# Tuning a helical minibinder against a GNAT family N-acetyltransferase

The starting design was a 92-residue minibinder with three helices, resting mainly by its second and third against a GNAT family N-acetyltransferase from Nocardioidaceae. All structures and outcomes here were computed, and none was confirmed by experiment.

Target sequence: MHAVRFAEEADLPLLAGIEDEGDQLVVDLIGPSGFEAPSTGQWRDAQPGFLLVAGRPPVGFAHVLEEDGSAHLEQLVVRPAEQRRGVGRELVEAACEEALRRGHSRLTLTTYRDVSFNRPWYERLGFTVVDQPTGVLARHVEAERKYAVHAARVAMARG

Starting binder: MTEEELQEYLEISDELIEEQYEYVKRIDKIDKEEGGDQEKADALQKELMKVVAVSMVASYVIIENADPKELKKYQEKLYEVEVKVAEVYDDN

The two are predicted to dock like this:
């Protein structure tokens, strides 16, 4: 099991590649149209919030944004070869614990019918659907409407 | 889109859903066996992920074109298989 920890400077160059590896399955099936390049680890580190990695070198990461008193899971990724090992679960649990330690009442996310981390998976980890998102969460939902295949995205929260 | 074309997509989606159930069943069997072949289970999961991705593409067409009653029925069916998929991803 890979230990979860805060990202360090040496980890940052590696994170976009982990995300890109996971996206490649869908790109291979339907082409690159509609996908943005992964954000860099440096960009993630520069944002208000926190960045957790699993393993050394990292095999997955969770990036939490902090904005207007809210904590939002912006990205969760685990290398395909390391899936089914509980890494995603450990990253999410650590992200929720850290958000609470920082004084947030909950951790939010939006999810689409994702290949690896679908809505039922988050539900098993204690997230519930937020039917009428407000504030920062509503802004994330609205910003994501620009992706044509995301019409069925749901907002969720734990805490 | 014509009603006939929509029904073709719904039939394709049903087949993809059945494929997902079959992969889940095979993975679950390995995970429950003492000494089960985890490399085989990992390989089956990779194939399952491909089926899920194709099912996702088909769902876009259905969501954009189905009437509300058909859409609700479809989404319930899809959610049911997604629950099973989530069970083999993380808990085994």

Helix 2 lay along the target's hydrophobic Leu25, Val26, Leu29 and Ile30. Helix 3 followed the target loop around Arg113 and Ser116 to the helix carrying Pro120, Trp121 and Arg124. Binder acids met target arginines: Asp31 paired with Arg84, Asp42 with Arg84 and Arg85, and Asp91 with Arg89 and Arg124. Each round started from the baseline, meaning the best design up to that point.

## Round 1: Met56Trp + Val85Leu + Asn92Trp

The Met56Trp + Val85Leu + Asn92Trp changes seemed to hurt predicted binding badly. Binder Met56 had rested on target Val26, while the binder's Val85 had no consistent partner and its Asn92 only grazed target Arg84. The variant could not be placed reliably. Added bulk was a plausible cause, but no single change could be blamed.

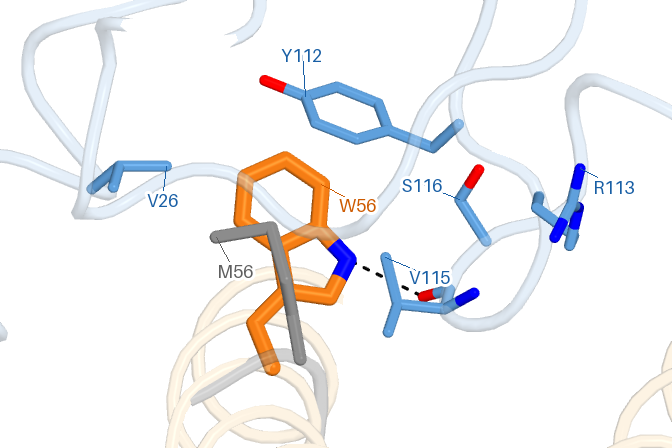
Met56Trp near target Val26, Tyr112 and Val115, with the old side chain gray, the new one orange and target residues blue. The close-ups each come from a single predicted structure, whose polar contacts are dashed; the text goes by what most predictions agree on, which may be fewer bonds.

## Round 2: Gln75Arg

The Gln75Arg variant was predicted to bind more strongly than the baseline, and replaced it. The helix 3 glutamine had made no lasting contact, whereas arginine packed against target Asp114 and formed a salt bridge with it. That pairing apparently outweighed the nearby positive charge of target Arg113.

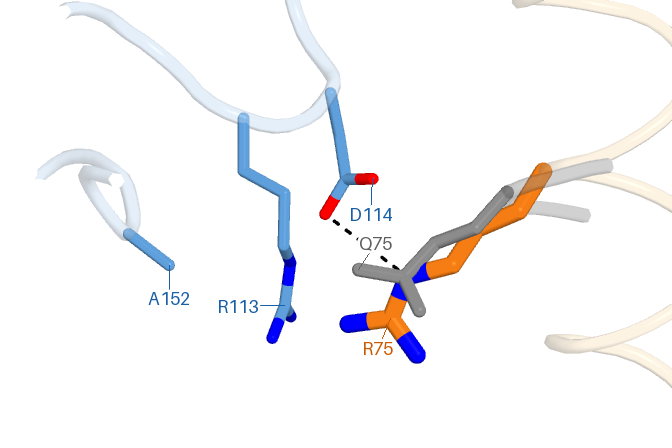
Gln75Arg with target Arg113, Asp114 and Ala152.

## Round 3: Met49Tyr + Val52Ser + Glu82Ser

Carrying Met49Tyr + Val52Ser + Glu82Ser, the design was modelled as a far weaker binder. In the new baseline, all three original residues leaned on target Phe117, and binder Glu82 also hydrogen-bonded to the backbone of target Ser116. No convincing pose remained, perhaps because small polar serines and a rigid tyrosine together spoiled the packing around that ring.

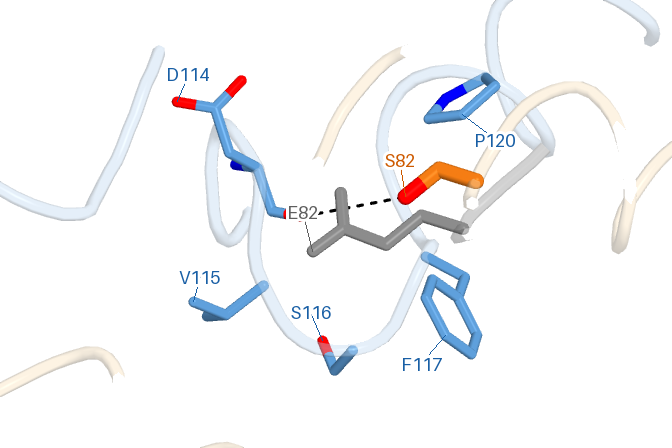
Glu82Ser beside target Asp114, Ser116 and Phe117.

## Round 4: Val85Phe

Val85Phe, placed in the baseline, shifted computed binding sharply for the worse. The helix 3 valine had sat against target Phe117, and with phenylalanine the binder had no dependable placement. A spot that suited a compact side chain probably lacked room for another ring.

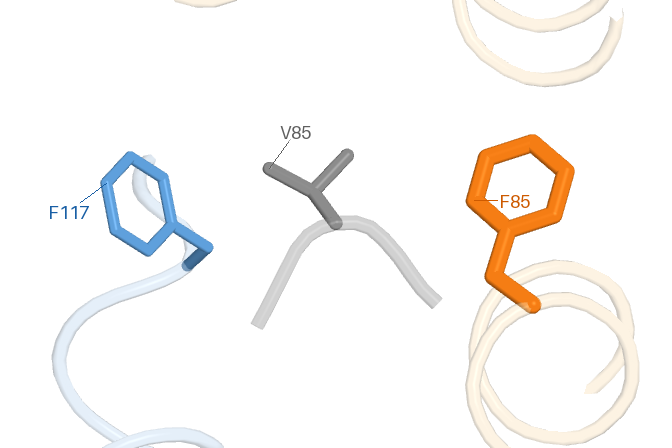
Val85Phe laid onto the earlier design's pose, with target Phe117.

## Round 5: Arg75Ala

The Arg75Ala change appeared to do severe harm to predicted binding. Alanine only brushed target Asp114 and could not keep the salt bridge. Binder Val52 also came off target Phe117, and binder Glu82 lost its hydrogen bond to target Ser116, suggesting that the arginine had helped seat the binder along this whole loop.

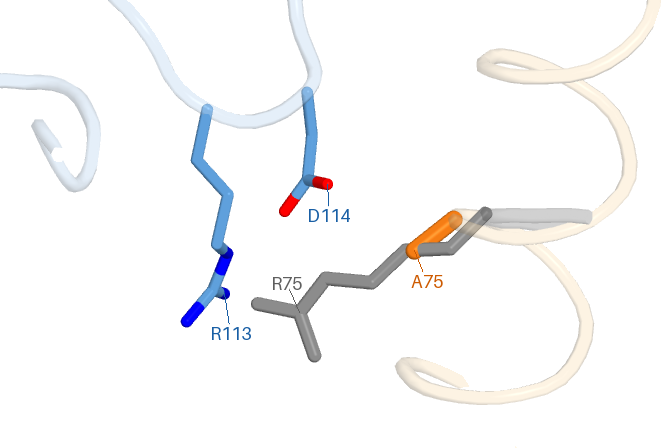
Arg75Ala with target Arg113 and Asp114.

## Round 6: Asp42Glu

The Asp42Glu variant was expected to show weaker binding than the baseline. The helix 2 aspartate had bridged to target Arg84 and Arg85, but glutamate merely skimmed target Ala81. The pose moved, bringing binder Tyr79 against target Glu123 while taking binder Met49 and Val52 off target Phe117. Since the charge was unchanged, the extra methylene was the likely problem.

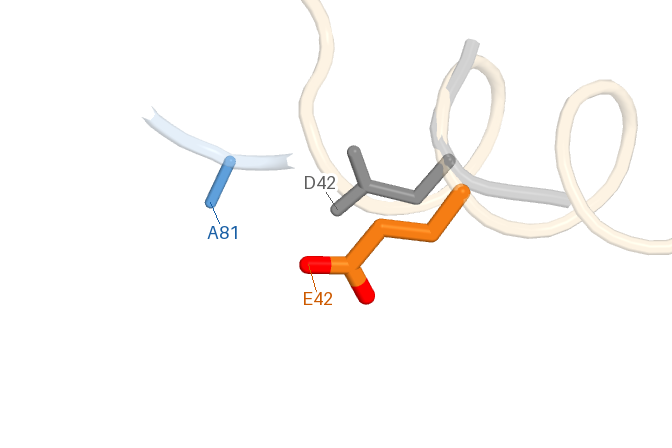
Asp42Glu near target Ala81, with the old binder laid onto the new pose.

## Round 7: Lys40Leu + Val54Lys + Glu82His

With Lys40Leu + Val54Lys + Glu82His, the design was predicted to be a stronger binder, and all three changes were carried forward. Binder position 40 stayed out of steady contact, while the new Lys54 reached target Leu29, as the baseline's valine had not.

Binder His82 kept the hydrogen bond to target Ser116's backbone, added one to that of Asp114, and lay against target Val115, Ser116 and Phe117. Removing an acid beside Asp114 may also have helped, though the credit could not be divided among the changes. The gain came despite lost backbone hydrogen bonds from binder Tyr89 and Asp90 to target Arg84 and Gly86.

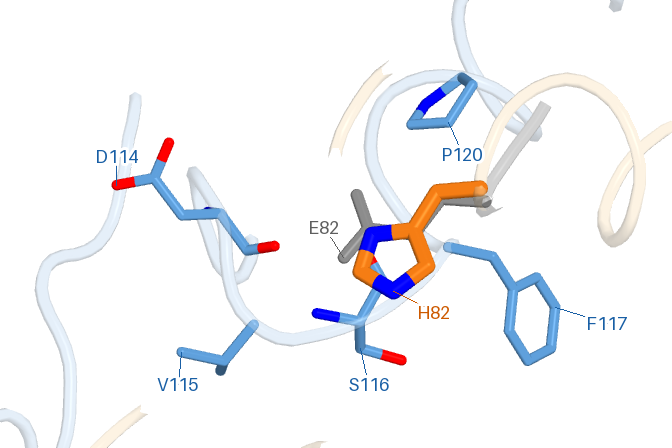
Glu82His along target Asp114, Val115, Ser116 and Phe117.

## Round 8: Ile27Gln + Tyr60His + Ala86Glu

Putting Ile27Gln + Tyr60His + Ala86Glu into the baseline shifted modelled binding very unfavorably. Binder Ile27 had only grazed target Arg84, but binder Tyr60 had rested on target His150, and binder Ala86 on target Pro120 and Trp121. No trustworthy pose emerged. Pushing a charge against those nonpolar rings was one possible cause, although it was not tested alone.

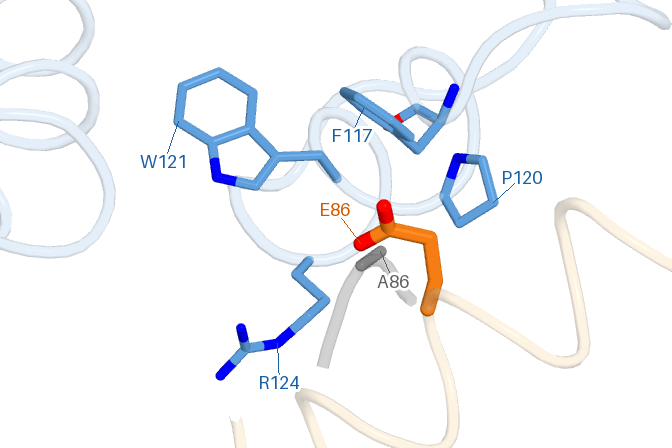
Ala86Glu among target Phe117, Pro120, Trp121 and Arg124.

## Round 9: Asp31Asn + Ser59His + Arg75Ser

The Asp31Asn + Ser59His + Arg75Ser changes seemed highly damaging in the prediction. They removed the charges that had paired binder Asp31 with target Arg84 and binder Arg75 with target Asp114, and enlarged a serine lying just beside target Val115. The binder's placement became uncertain, plausibly through the loss of those salt bridges.

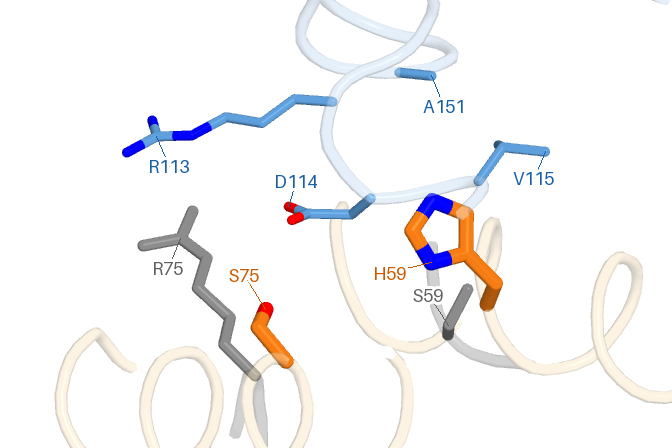
Arg75Ser + Ser59His with target Arg113, Asp114, Val115 and Ala151.

## Round 10: Glu87Asp

The Glu87Asp variant was computed to bind about on par with the baseline and was not kept. Glutamate had packed against target Arg124, and the shorter aspartate formed a salt bridge with it instead. Binder Tyr79 and Ala86 also gained packing, so the contacts did not explain the flat result.

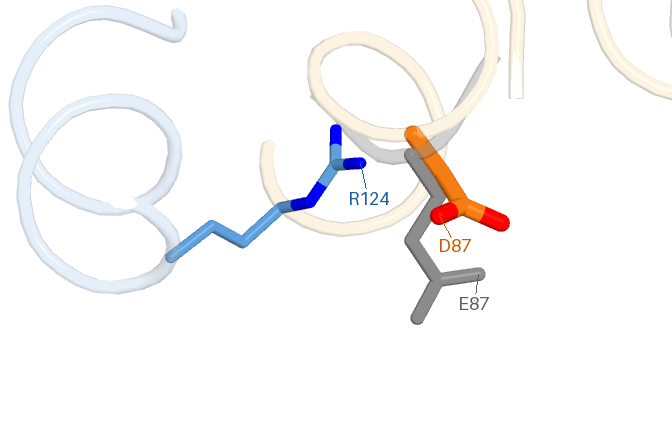
Glu87Asp beside target Arg124.

## Round 11: Asp31Gln

Carrying Asp31Gln, the design was predicted to bind far more weakly. The helix 1 aspartate had formed a salt bridge with target Arg84, and the neutral amide left no reliable pose. This change came alone, making it better evidence than round 9 that an acid mattered here, though glutamine also added length.

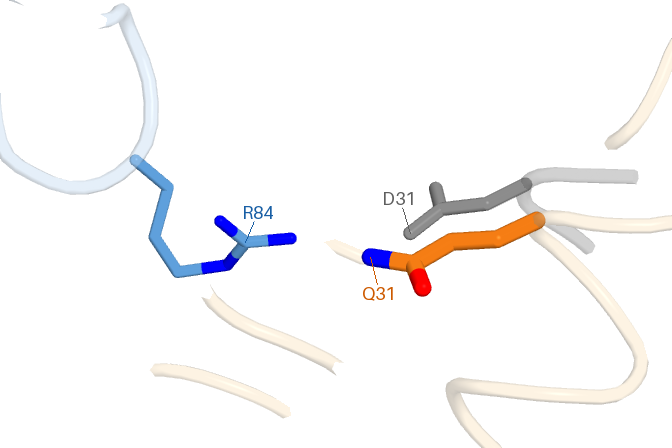
Asp31Gln beside target Arg84.

## Round 12: Gln45Phe

Gln45Phe, placed in the baseline, shifted predicted binding favorably and was kept. The helix 2 glutamine had touched target Arg84, while phenylalanine covered both Gln83 and Arg84. A flat ring can lie along the carbon stems of such polar residues, which may explain the gain. Binder Leu78 and Ala86 also settled onto target Asp114 and Phe117, although binder Tyr89 lost a hydrogen bond to target Gln83.

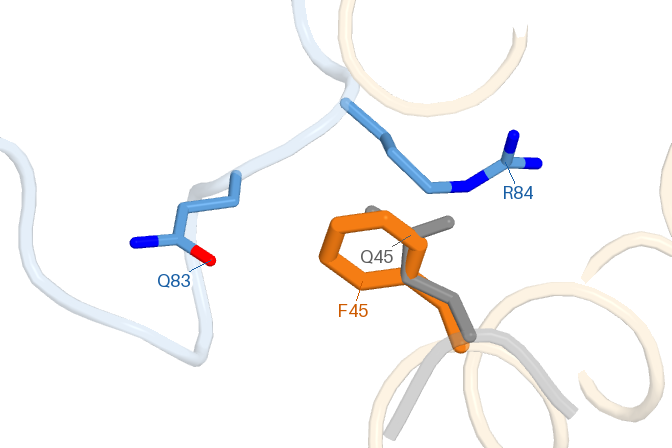
Gln45Phe with target Gln83 and Arg84.

## Round 13: His82Met

The His82Met change seemed to do little to computed binding, so histidine stayed. Methionine still lay against target Ser116 and Phe117 but gave up the hydrogen bonds to the loop backbone. Its hydrophobic surface may have compensated, as may new contacts such as binder Lys50 on target Leu25.

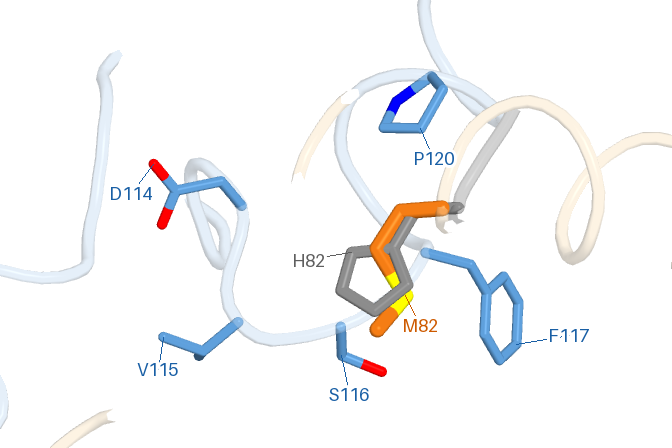
His82Met along target Asp114, Ser116 and Phe117.

## Round 14: Ile27Asp + Ser59Val + Val85Phe

The Ile27Asp + Ser59Val + Val85Phe variant was expected to bind much more weakly than the baseline. Binder Ile27 and Ser59 had been marginal contacts, whereas binder Val85 had pressed on target Phe117. The variant had no credible pose. Val85Phe had done the same alone in an earlier baseline, making it the leading suspect.

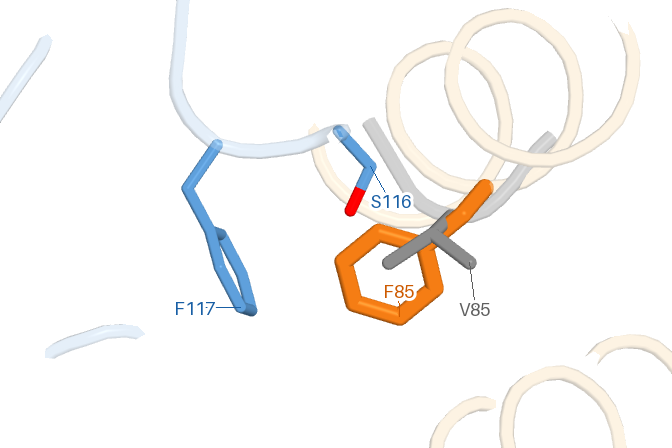
Val85Phe with target Ser116 and Phe117.

## Round 15: Met56Phe

With Met56Phe, the design was modelled as binding much like the baseline, which stood. The ring kept methionine's contacts with target Tyr112 and Val115 and added Val26, while binder Ala86 slipped off target Phe117. This hydrophobic patch apparently accepted either side chain.

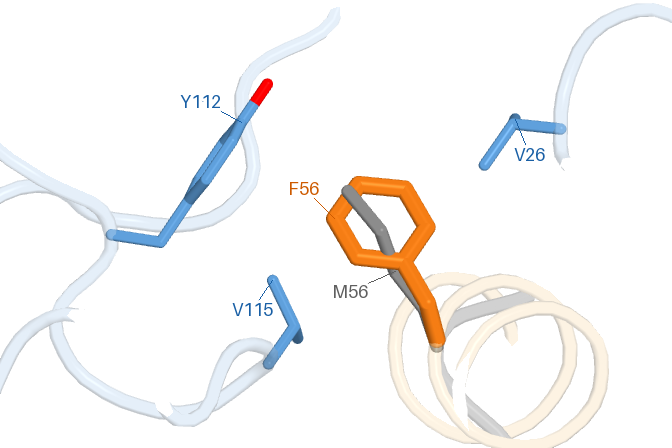
Met56Phe among target Val26, Tyr112 and Val115.

## Round 16: Ala53Arg

Ala53Arg left predicted binding roughly where it was and was not adopted. Alanine had been at the edge of contact with target Leu25, Val26 and Leu29, and arginine packed against Leu25. Losses elsewhere, including binder Met56 on target Tyr112, may have cancelled that gain.

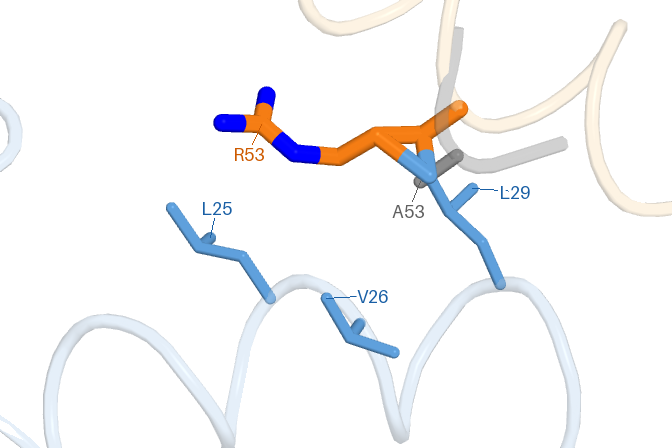
Ala53Arg facing target Leu25, Val26 and Leu29.

## Round 17: His82Gln

The His82Gln change appeared to hurt modelled binding. Glutamine retained the hydrogen bond to target Asp114's backbone and the packing on target Ser116 and Phe117, but lost the bond to Ser116. Binder Tyr60 also let go of target Val149. Because methionine had managed without these backbone bonds, hydrogen bonding alone could not explain the drop. Glutamine perhaps offered a poorer packing surface.

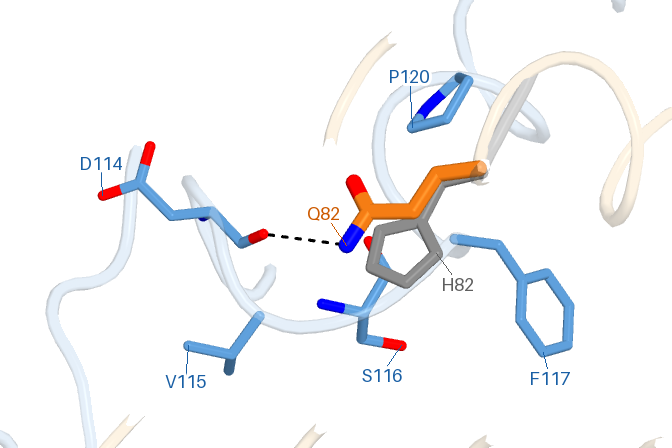
His82Gln beside target Asp114, Ser116 and Phe117.

## Round 18: Ser59Val

The Ser59Val variant was predicted to bind about as well as the baseline, and serine stayed. Valine turned a glancing contact with target Val115 into proper packing. Possibly offsetting this, binder Tyr60 lost its hydrogen bond to target Val149's backbone, and binder Leu78 left target Asp114.

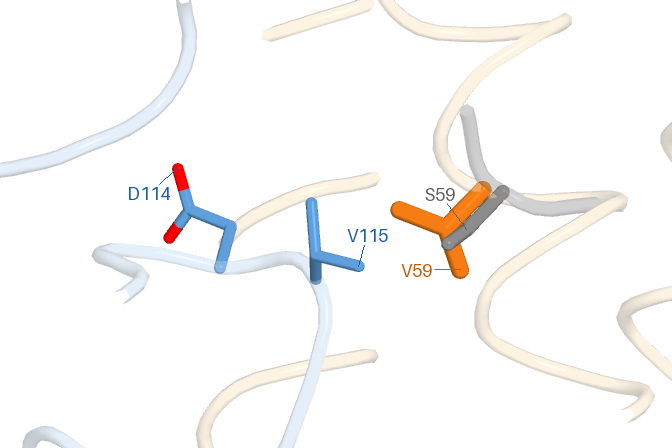
Ser59Val with target Asp114 and Val115.

## The final design and what this target wants

The best design came from round 12 and carried Lys40Leu + Gln45Phe + Val54Lys + Gln75Arg + Glu82His. Its predicted binding was far better than the start's, with a confidently modelled interface.

Final binder: MTEEELQEYLEISDELIEEQYEYVKRIDKIDKEEGGDQELADALFKELMKVVAKSMVASYVIIENADPKELKKYREKLYEVHVKVAEVYDDN

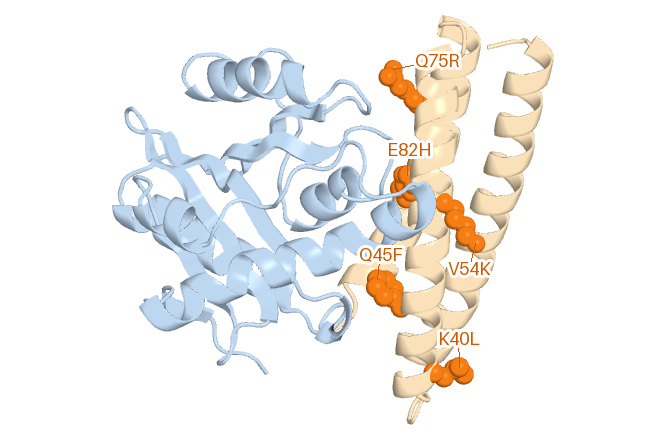
The final complex, with the target pale blue, the binder pale orange and side chains that differ from the start as orange spheres.

Around target Arg84 and Arg85, the predictions favored short acids at binder positions 31 and 42, plus phenylalanine at 45 lying over target Gln83 and Arg84. Along the target loop from Asp114 to Phe117, they favored arginine at binder position 75 for its salt bridge and histidine at 82, where methionine did about as well.

Target Phe117 was surrounded by the binder's nonpolar Met49, Val52, Val85 and Ala86, and the predictions favored keeping that cluster intact and position 85 compact. Binder position 56 accepted methionine or phenylalanine, while added contacts at 53, 59 and 87 brought no clear benefit.

The predictions argued against neutralizing binder Asp31, lengthening Asp42, trimming Arg75, or placing glutamine at 82 or phenylalanine at 85. Tryptophan at binder position 56, serine at 52 and glutamate at 86 were also suspect, but each was seen only alongside other changes.